# A helical minibinder against a Microbacterium DUF2188 protein

The starting design is an 88-residue, four-helix minibinder whose third helix lies against the strands and helical segment of its target, a DUF2188 domain-containing protein from Microbacterium. All structures and outcomes here are computed, and none has been checked by experiment.

Target sequence: MRHPYEVTAFVERGWWLVHAVDVGAQVRVSTLAEVESAARELYARRLGMKLADVAVTIQVYRSTPAAVIRARWIGRVRR

Starting design: MSPEEEREELRRTLLRLVDTFKAVVRESDMSEEERRRFMRLLDQTRELVVEKNNLHNAAIYIIYINVQLFKNYPETLERELRKFYASQ

Backbone model:
């Protein structure tokens, strides 16, 4: 089974910032609908893979990275 | 709270999270290759905070590492995060 690459996306100043941390790459897209295809293209380009061979799992945050850390942070309900 | 105070709180939080996640990595049953990968990412996160003063990217790294640790080592992550939040 092919292991999907992890991707995070954040809202930043009116667009979506998409991060492929493992390959040190990022891209901005104007709509949420563009995030998955942009993420797959990032990994395909950086790893030299065919786009069809790239699977991603995307975690979408409707806030800035700082806000994520302060509020709904780190995948846990705050006590 | 002023923007400067918020920034310093974030810096402190990020550095404490680096230490917390290093504990998760040490305590988890993972391969040595995976352990080296996470430690490299955590060292890069610390460098972003301390040497480069880039809290934005450091936060992005922390969130990414959290996603990875939560997926594969959720019990160890939960235990260490409980300690982290108890101390705030």
């Amino acid at each position: 089974m092919r292991h999907p690459y992890e991707v995070t996306a954040f809202v930043e100043r009116g667009w979506w910032l998409v991060h492929a941390v493992d390959v040190g790459a990022q891209v901005r897209v104007s709509t949420l609908a563009e995030v998955e295809s942009a993420a797959r293209e990032l990994y395909a380009r950086r790893l030299g893979m065919k786009l069809a061979d790239v699977a991603v799992t995307i975690q979408v945050y409707r806030s800035t990275p700082a806000a994520v850390i302060r509020a709904r942070w780190i995948g846990r309900v705050r006590r | 709270m002023s923007p400067e105070e918020e920034r310093e709180e974030l810096r402190r939080t990020l550095l404490r999270l680096v230490d917390t996640f290093k504990a998760v990595v040490r305590e988890s049953d993972m391969s040595e290759e995976e352990r080296r990968r996470f430690m490299r990412l955590l060292d890069q996160t610390r460098e972003l905070v301390v040497e480069k003063n880039n809290l934005h990217n450091a936060a992005i790294y922390i969130i990414y590492i959290n996603v990875q640790l939560f997926k594969n080592y959720p019990e160890t992550l939960e235990r260490e995060l409980r300690k982290f939040y108890a101390s705030q």

On binder helix 3, A59, I60 and I63 gather around target P65, while Y64 and K71 reach the acidic target residues D22 and E6. Helices 1 and 4 touch target I69 and I74. Each design is compared with the parent sequence, the best one found up to that point. Swaps always name binder residues.

## Helix 3 across the target's face

The first swap, A59→N, replaces a methyl group resting against target P65. Predicted binding is far weaker, and the parent sequence stays. No reliable pose emerges, so new contacts cannot be described. The spot probably has little room for a larger, polar side chain.

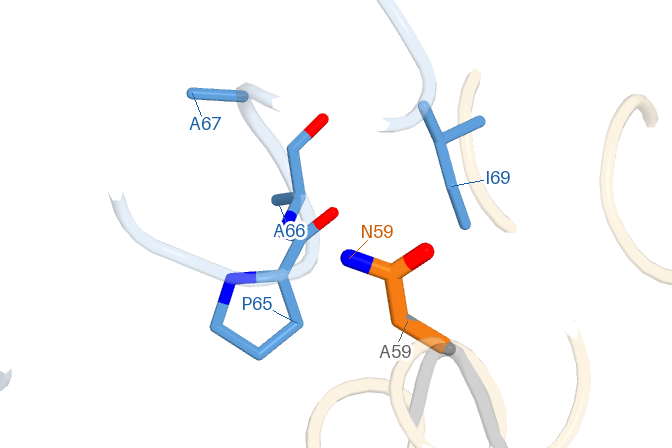
A59→N is overlaid on the parent's pose near target P65, A66 and I69, with the old side chain gray, the new one orange and target residues blue. The close-ups each come from a single predicted structure, whose polar contacts are dashed; only those that persist from model to model count as bonds in the text.

Next door, I60 sits against target F10, H19 and P65. With I60→Y, the design comes out behind in the prediction and is dropped. Tyrosine keeps those partners, adds target L17 and hydrogen-bonds to target E12. Extra contacts need not mean a better fit, and a compact aliphatic group may suit this patch better.

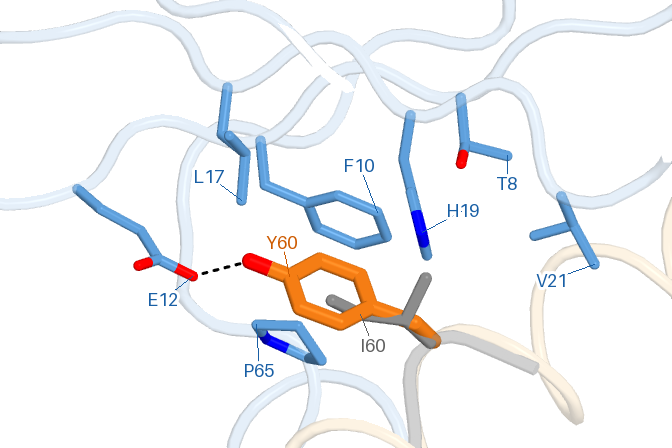
I60→Y is shown with target F10, E12, L17, H19 and P65.

Y64→G removes a ring that lies against target E6, V21 and D22 and hydrogen-bonds to D22. The modelled interaction gets stronger, making this the new parent sequence. Glycine only grazes target V21, and binder Y61 loses that contact, but binder L14, N57 and I60 gain contacts with target I69, Q26 and L17, respectively. Glycine usually destabilizes a helix, yet here losing bulk may let the binder settle more favorably.

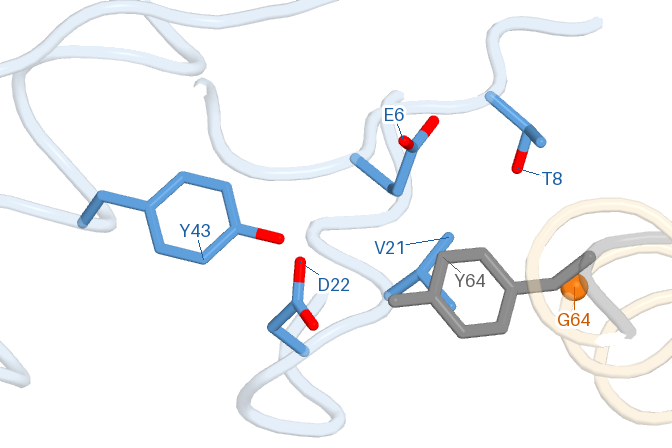
Y64→G is shown with target E6, T8, V21 and D22.

## The rim of the interface

R37, on helix 2, now only brushes target V21 and D22. After R37→V, predicted binding is weaker, and arginine stays. Valine makes no lasting target contact. Elsewhere, binder E9 and T13 take over target I74 from binder F21 and N66, and binder L17 meets target W73. A positive charge near the acidic D22 may help even without close contact.

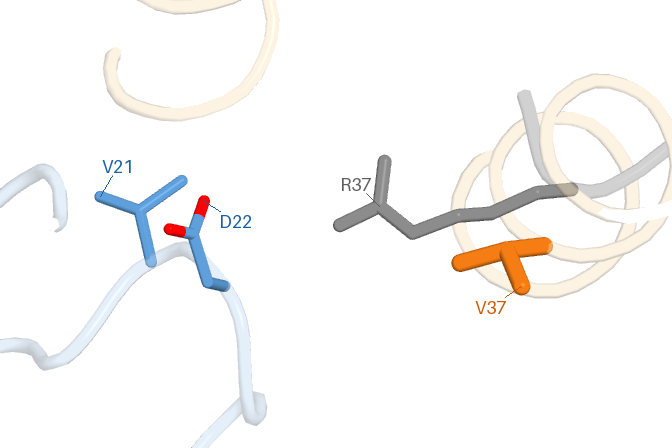
R37→V is shown with target V21 and D22.

F70→R exchanges a ring lying on target G75 and V77 for a charged chain. This design comes out ahead in the prediction and becomes the parent sequence. The contacts do not explain why: the arginine sits near target R72, a like charge. The same rearrangement around target W73 and I74 appears as with R37→V, so that shift alone cannot account for the gain.

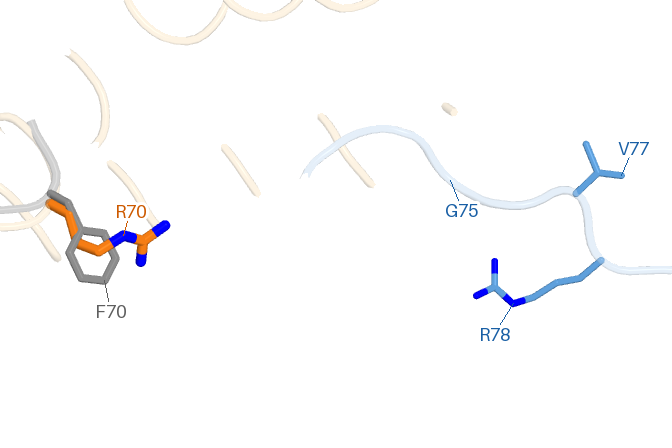
F70→R is shown with target G75, V77 and R78.

On helix 1, E6→Q neutralizes a residue that skims target R70. Predicted binding is essentially unchanged, and the swap is not kept. Glutamine makes the same faint contact, suggesting that this charge matters little.

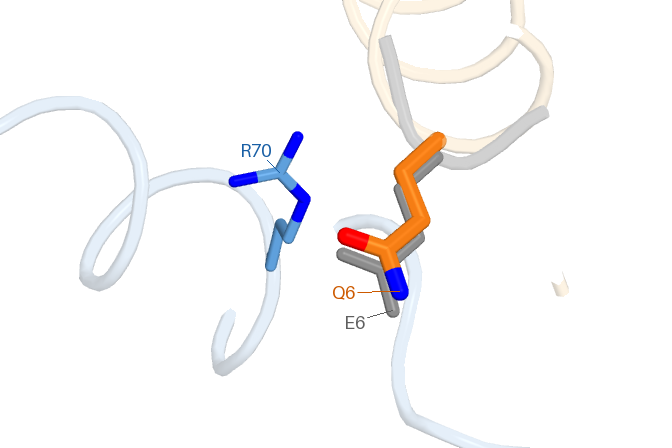
Binder E6→Q is shown with target R70.

L10→H alters a side chain that leans on target I69. The prediction comes out about level, so leucine remains. Histidine retains that contact and adds target A66; apparently a somewhat polar ring can cover this edge too.

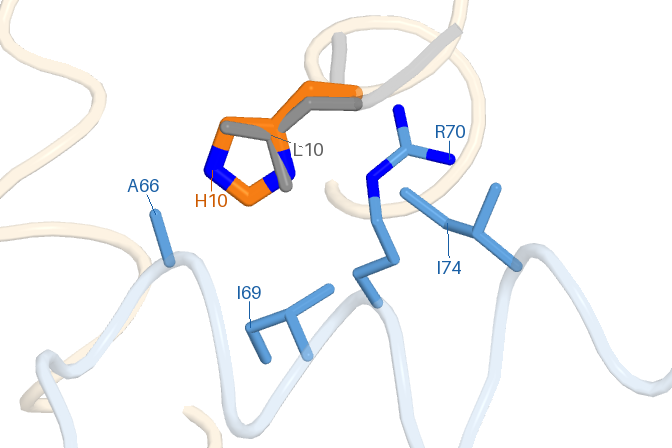
L10→H is shown with target A66, I69, R70 and I74.

## The central pocket and its surroundings

One design pairs I63→K with L81→I. I63 nestles among target F10, Y61, P65, V68 and I69, while L81 just reaches target W73. The modelled interaction gets much weaker, and both swaps are discarded. Lysine loses target P65 and I69, while the new isoleucine rests on W73. Placing a charge in a hydrophobic pocket is the likely cost, although the two swaps are not separated.

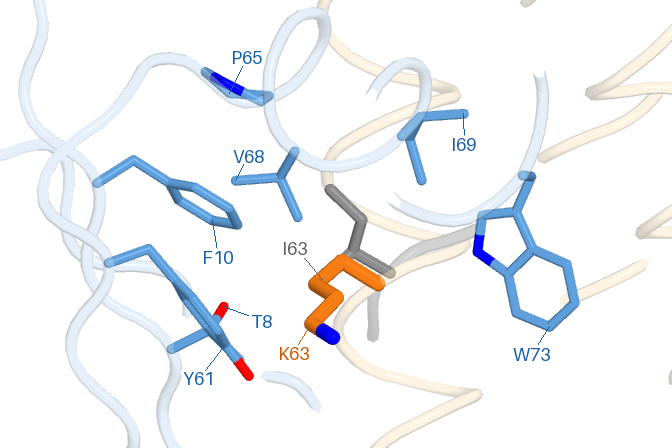
I63→K is shown with target F10, Y61, P65, V68 and I69.

I63→Y puts an aromatic ring into that same pocket. This design falls far behind in the prediction, and isoleucine stays. Tyrosine reaches target W73 and hydrogen-bonds to target Y61 but loses P65. As in the lysine design, binder A59 parts from target I69, suggesting that longer side chains here disturb the seating of the helix.

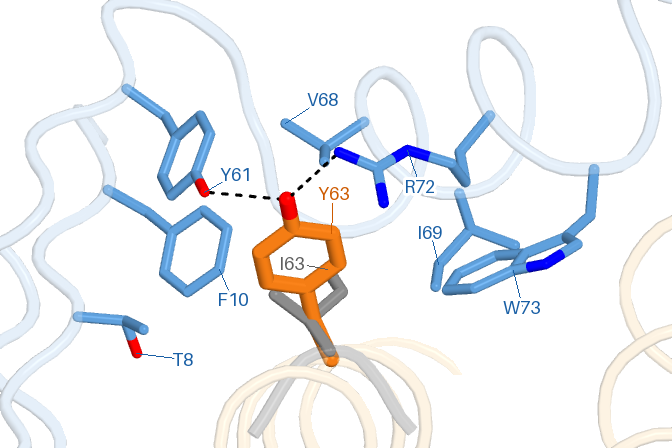
I63→Y is shown with target F10, Y61, V68, I69 and W73.

R37→H revisits the arginine at the fringe of target V21 and D22. Predicted binding weakens, so the parent sequence stands. Histidine only grazes D22. Like valine, it is shorter than arginine and is usually uncharged, which fits a role for reach and positive charge.

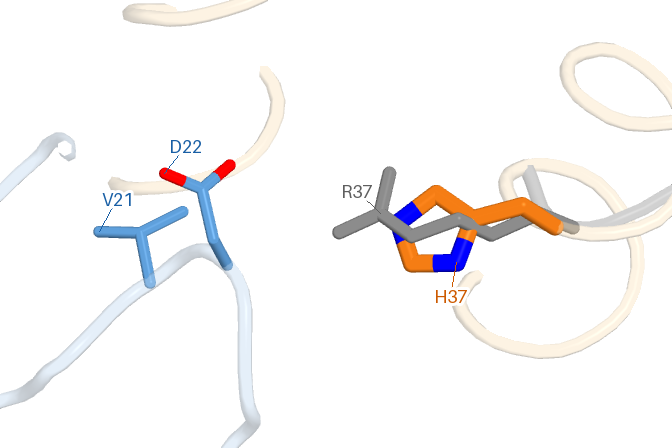
R37→H is shown with target V21 and D22.

L17→V shortens a binder side chain spanning target I69 and W73. The modelled interaction hardly changes, and the swap is left behind. Valine touches only W73, so the contact with I69 seems dispensable, perhaps because other binder residues also cover it.

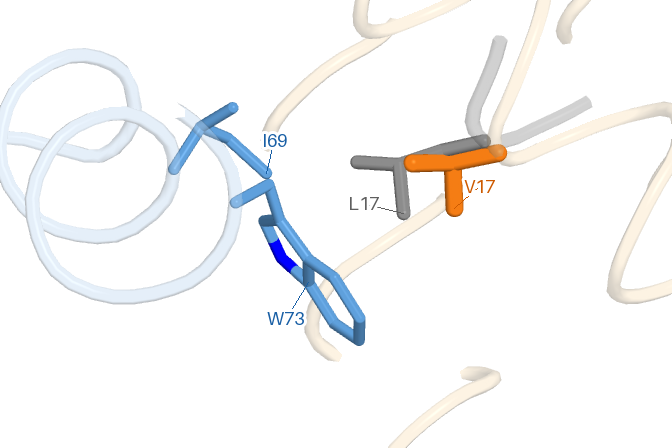
Binder L17→V is shown with target I69 and W73.

N66→M and Q68→A come together. N66 touches target W73, while Q68 lies against target V21 and hydrogen-bonds to target D22. Predicted binding holds steady, and neither is adopted. Methionine extends along target R72 and W73, whereas alanine gives up the hydrogen bond and only brushes target E6 and V21. A gain may offset a loss, or both swaps may be neutral.

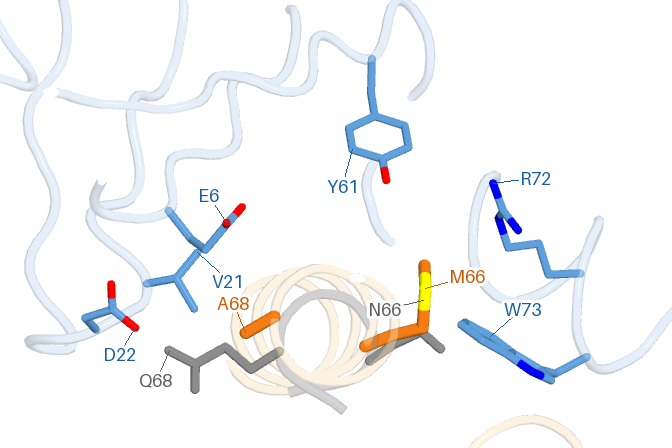
N66→M and Q68→A are shown with target E6, V21, D22, R72 and W73.

Another design combines G64→F with Q88→L. G64 scarcely meets target V21, and Q88 hydrogen-bonds to the backbone of target W73. The pair comes out behind in the prediction and is set aside. Phenylalanine contacts target E6, T8, V21 and D22, while binder Q68 loses V21 and D22, and leucine cannot make the bond to W73. The result echoes the earlier preference for glycine over tyrosine, but either swap could be responsible.

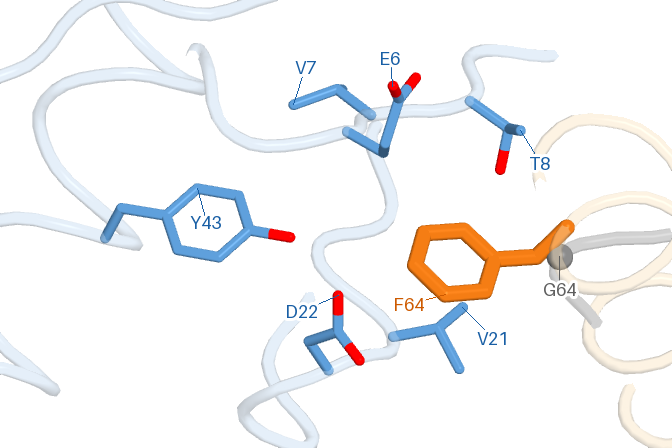
G64→F is shown with target E6, T8, V21 and D22.

## Along the target's loop, helix and strands

L41→F changes a helix 2 residue with no lasting target contact, and its companion N66→Y changes the neighbor of target W73. Predicted binding is stronger, and both enter the parent sequence. F41 covers the target loop at D22 and V23, along with G24. Y66 lies against target R72 and W73 and hydrogen-bonds to R72. Aromatic rings suit both arginine and tryptophan as partners, but the credit cannot be divided between the swaps.

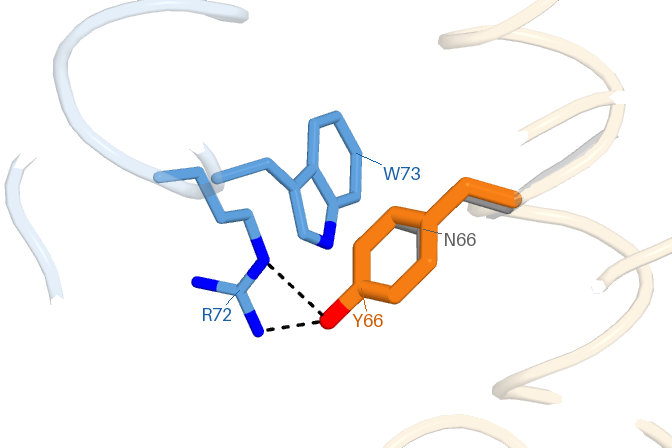
N66→Y is shown with target R72 and W73.

L10→D is paired with Q88→M. L10 rests on target I69, while Q88 bonds to the target W73 backbone and touches target V77. The modelled interaction gets weaker, so neither carries forward. Aspartate forms a salt bridge with target R70 but leaves I69, and methionine only skims target W73 and I74. An exposed salt bridge may be poor compensation for the lost packing and hydrogen bond, though either swap could cause the decline.

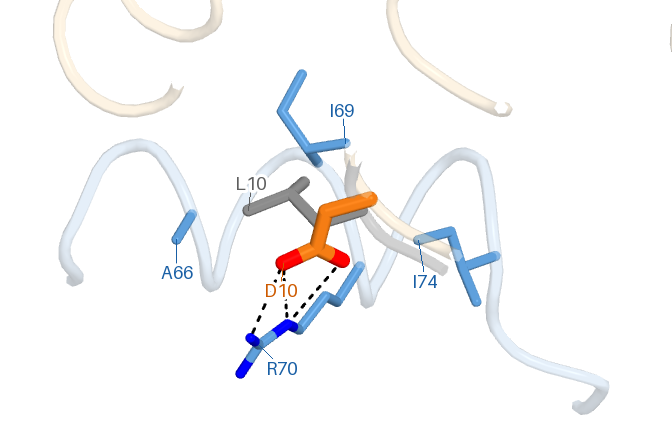
L10→D is shown with target A66, I69, R70 and I74.

I60→R changes the residue now seated against target F10, L17, H19 and P65. It finishes behind in the prediction, and isoleucine is retained. Arginine keeps these partners and hydrogen-bonds to target H19 and Q26, while binder N57 loses its bond to Q26. As with tyrosine, a larger side chain with a polar tip seems a poorer match for this patch.

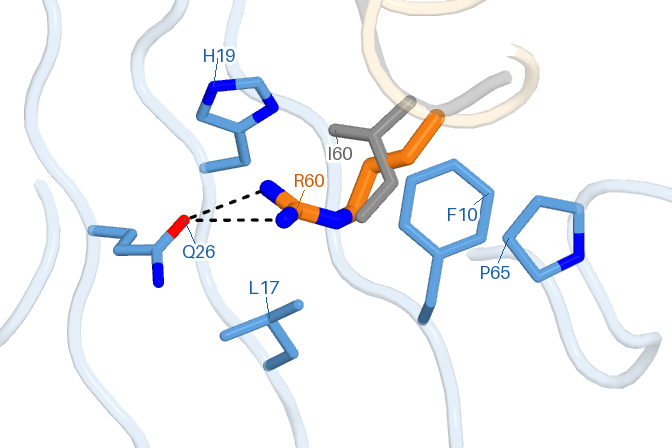
I60→R is shown with target F10, L17, H19, Q26 and P65.

Y66→F removes the hydroxyl from the ring that contacts target R72 and W73 and hydrogen-bonds to R72. Predicted binding stays about the same, and tyrosine remains. Phenylalanine still lies against both residues, so whatever this position contributes probably comes from packing.

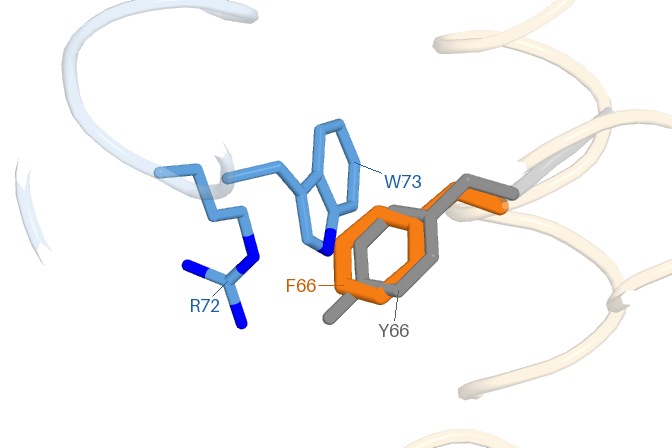
Y66→F is shown with target R72 and W73.

N57→S shortens the residue that hydrogen-bonds to target Q26. There is no appreciable change in the modelled interaction, and the parent sequence is kept. Serine makes no persistent contact, and binder I60 loses target F10. The bond to Q26 may be worth little because water can replace it.

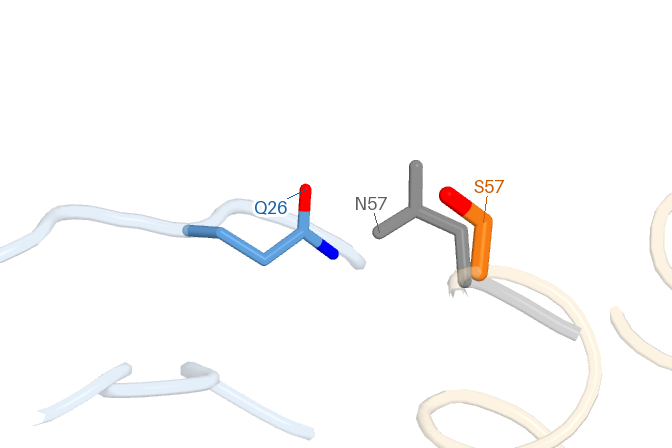
N57→S is shown with target Q26.

## The whole interface

The best design overall carries L41→F, Y64→G, N66→Y and F70→R. Its predicted binding is far stronger than that of the starting design, and its interface is modelled with confidence.

Final design: MSPEEEREELRRTLLRLVDTFKAVVRESDMSEEERRRFMRFLDQTRELVVEKNNLHNAAIYIIGIYVQLRKNYPETLERELRKFYASQ

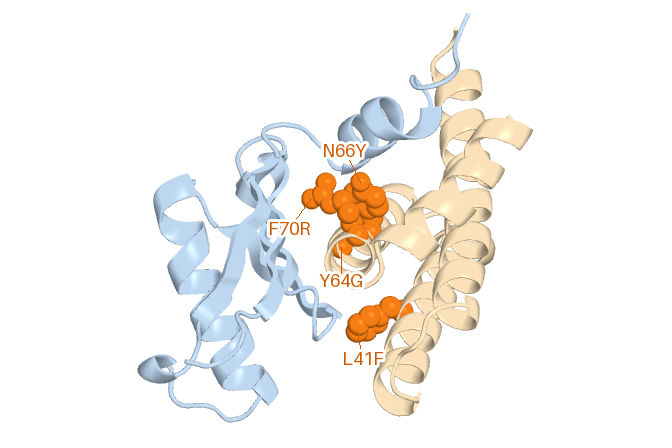
The final complex is shown with the target pale blue, the binder pale orange and the side chains that differ from the start as orange spheres.

The predictions favor a compact hydrophobic core on binder helix 3: a small alanine at 59 against target P65, isoleucine at 60 against target F10, L17 and H19, and isoleucine at 63 in the pocket lined by target F10, Y61, P65, V68 and I69. At 64, glycine is preferred to a bulky ring.

Around that core, the predictions favor aromatic residues at 41 and 66 as a pair, covering the target's D22 loop and its R72 and W73, with the hydroxyl at 66 optional. Arginine is preferred at 37, near target D22, and also at 70, for reasons that remain unclear. Glutamine at 88 may be worth keeping, although it is never changed alone. Binder positions 6, 10, 17 and 57 tolerate the single swaps tried there.

The main thing to avoid is a larger polar or charged side chain at 59, 60 or 63. Even when such a residue adds hydrogen bonds, the predictions favor the snug nonpolar fit it replaces.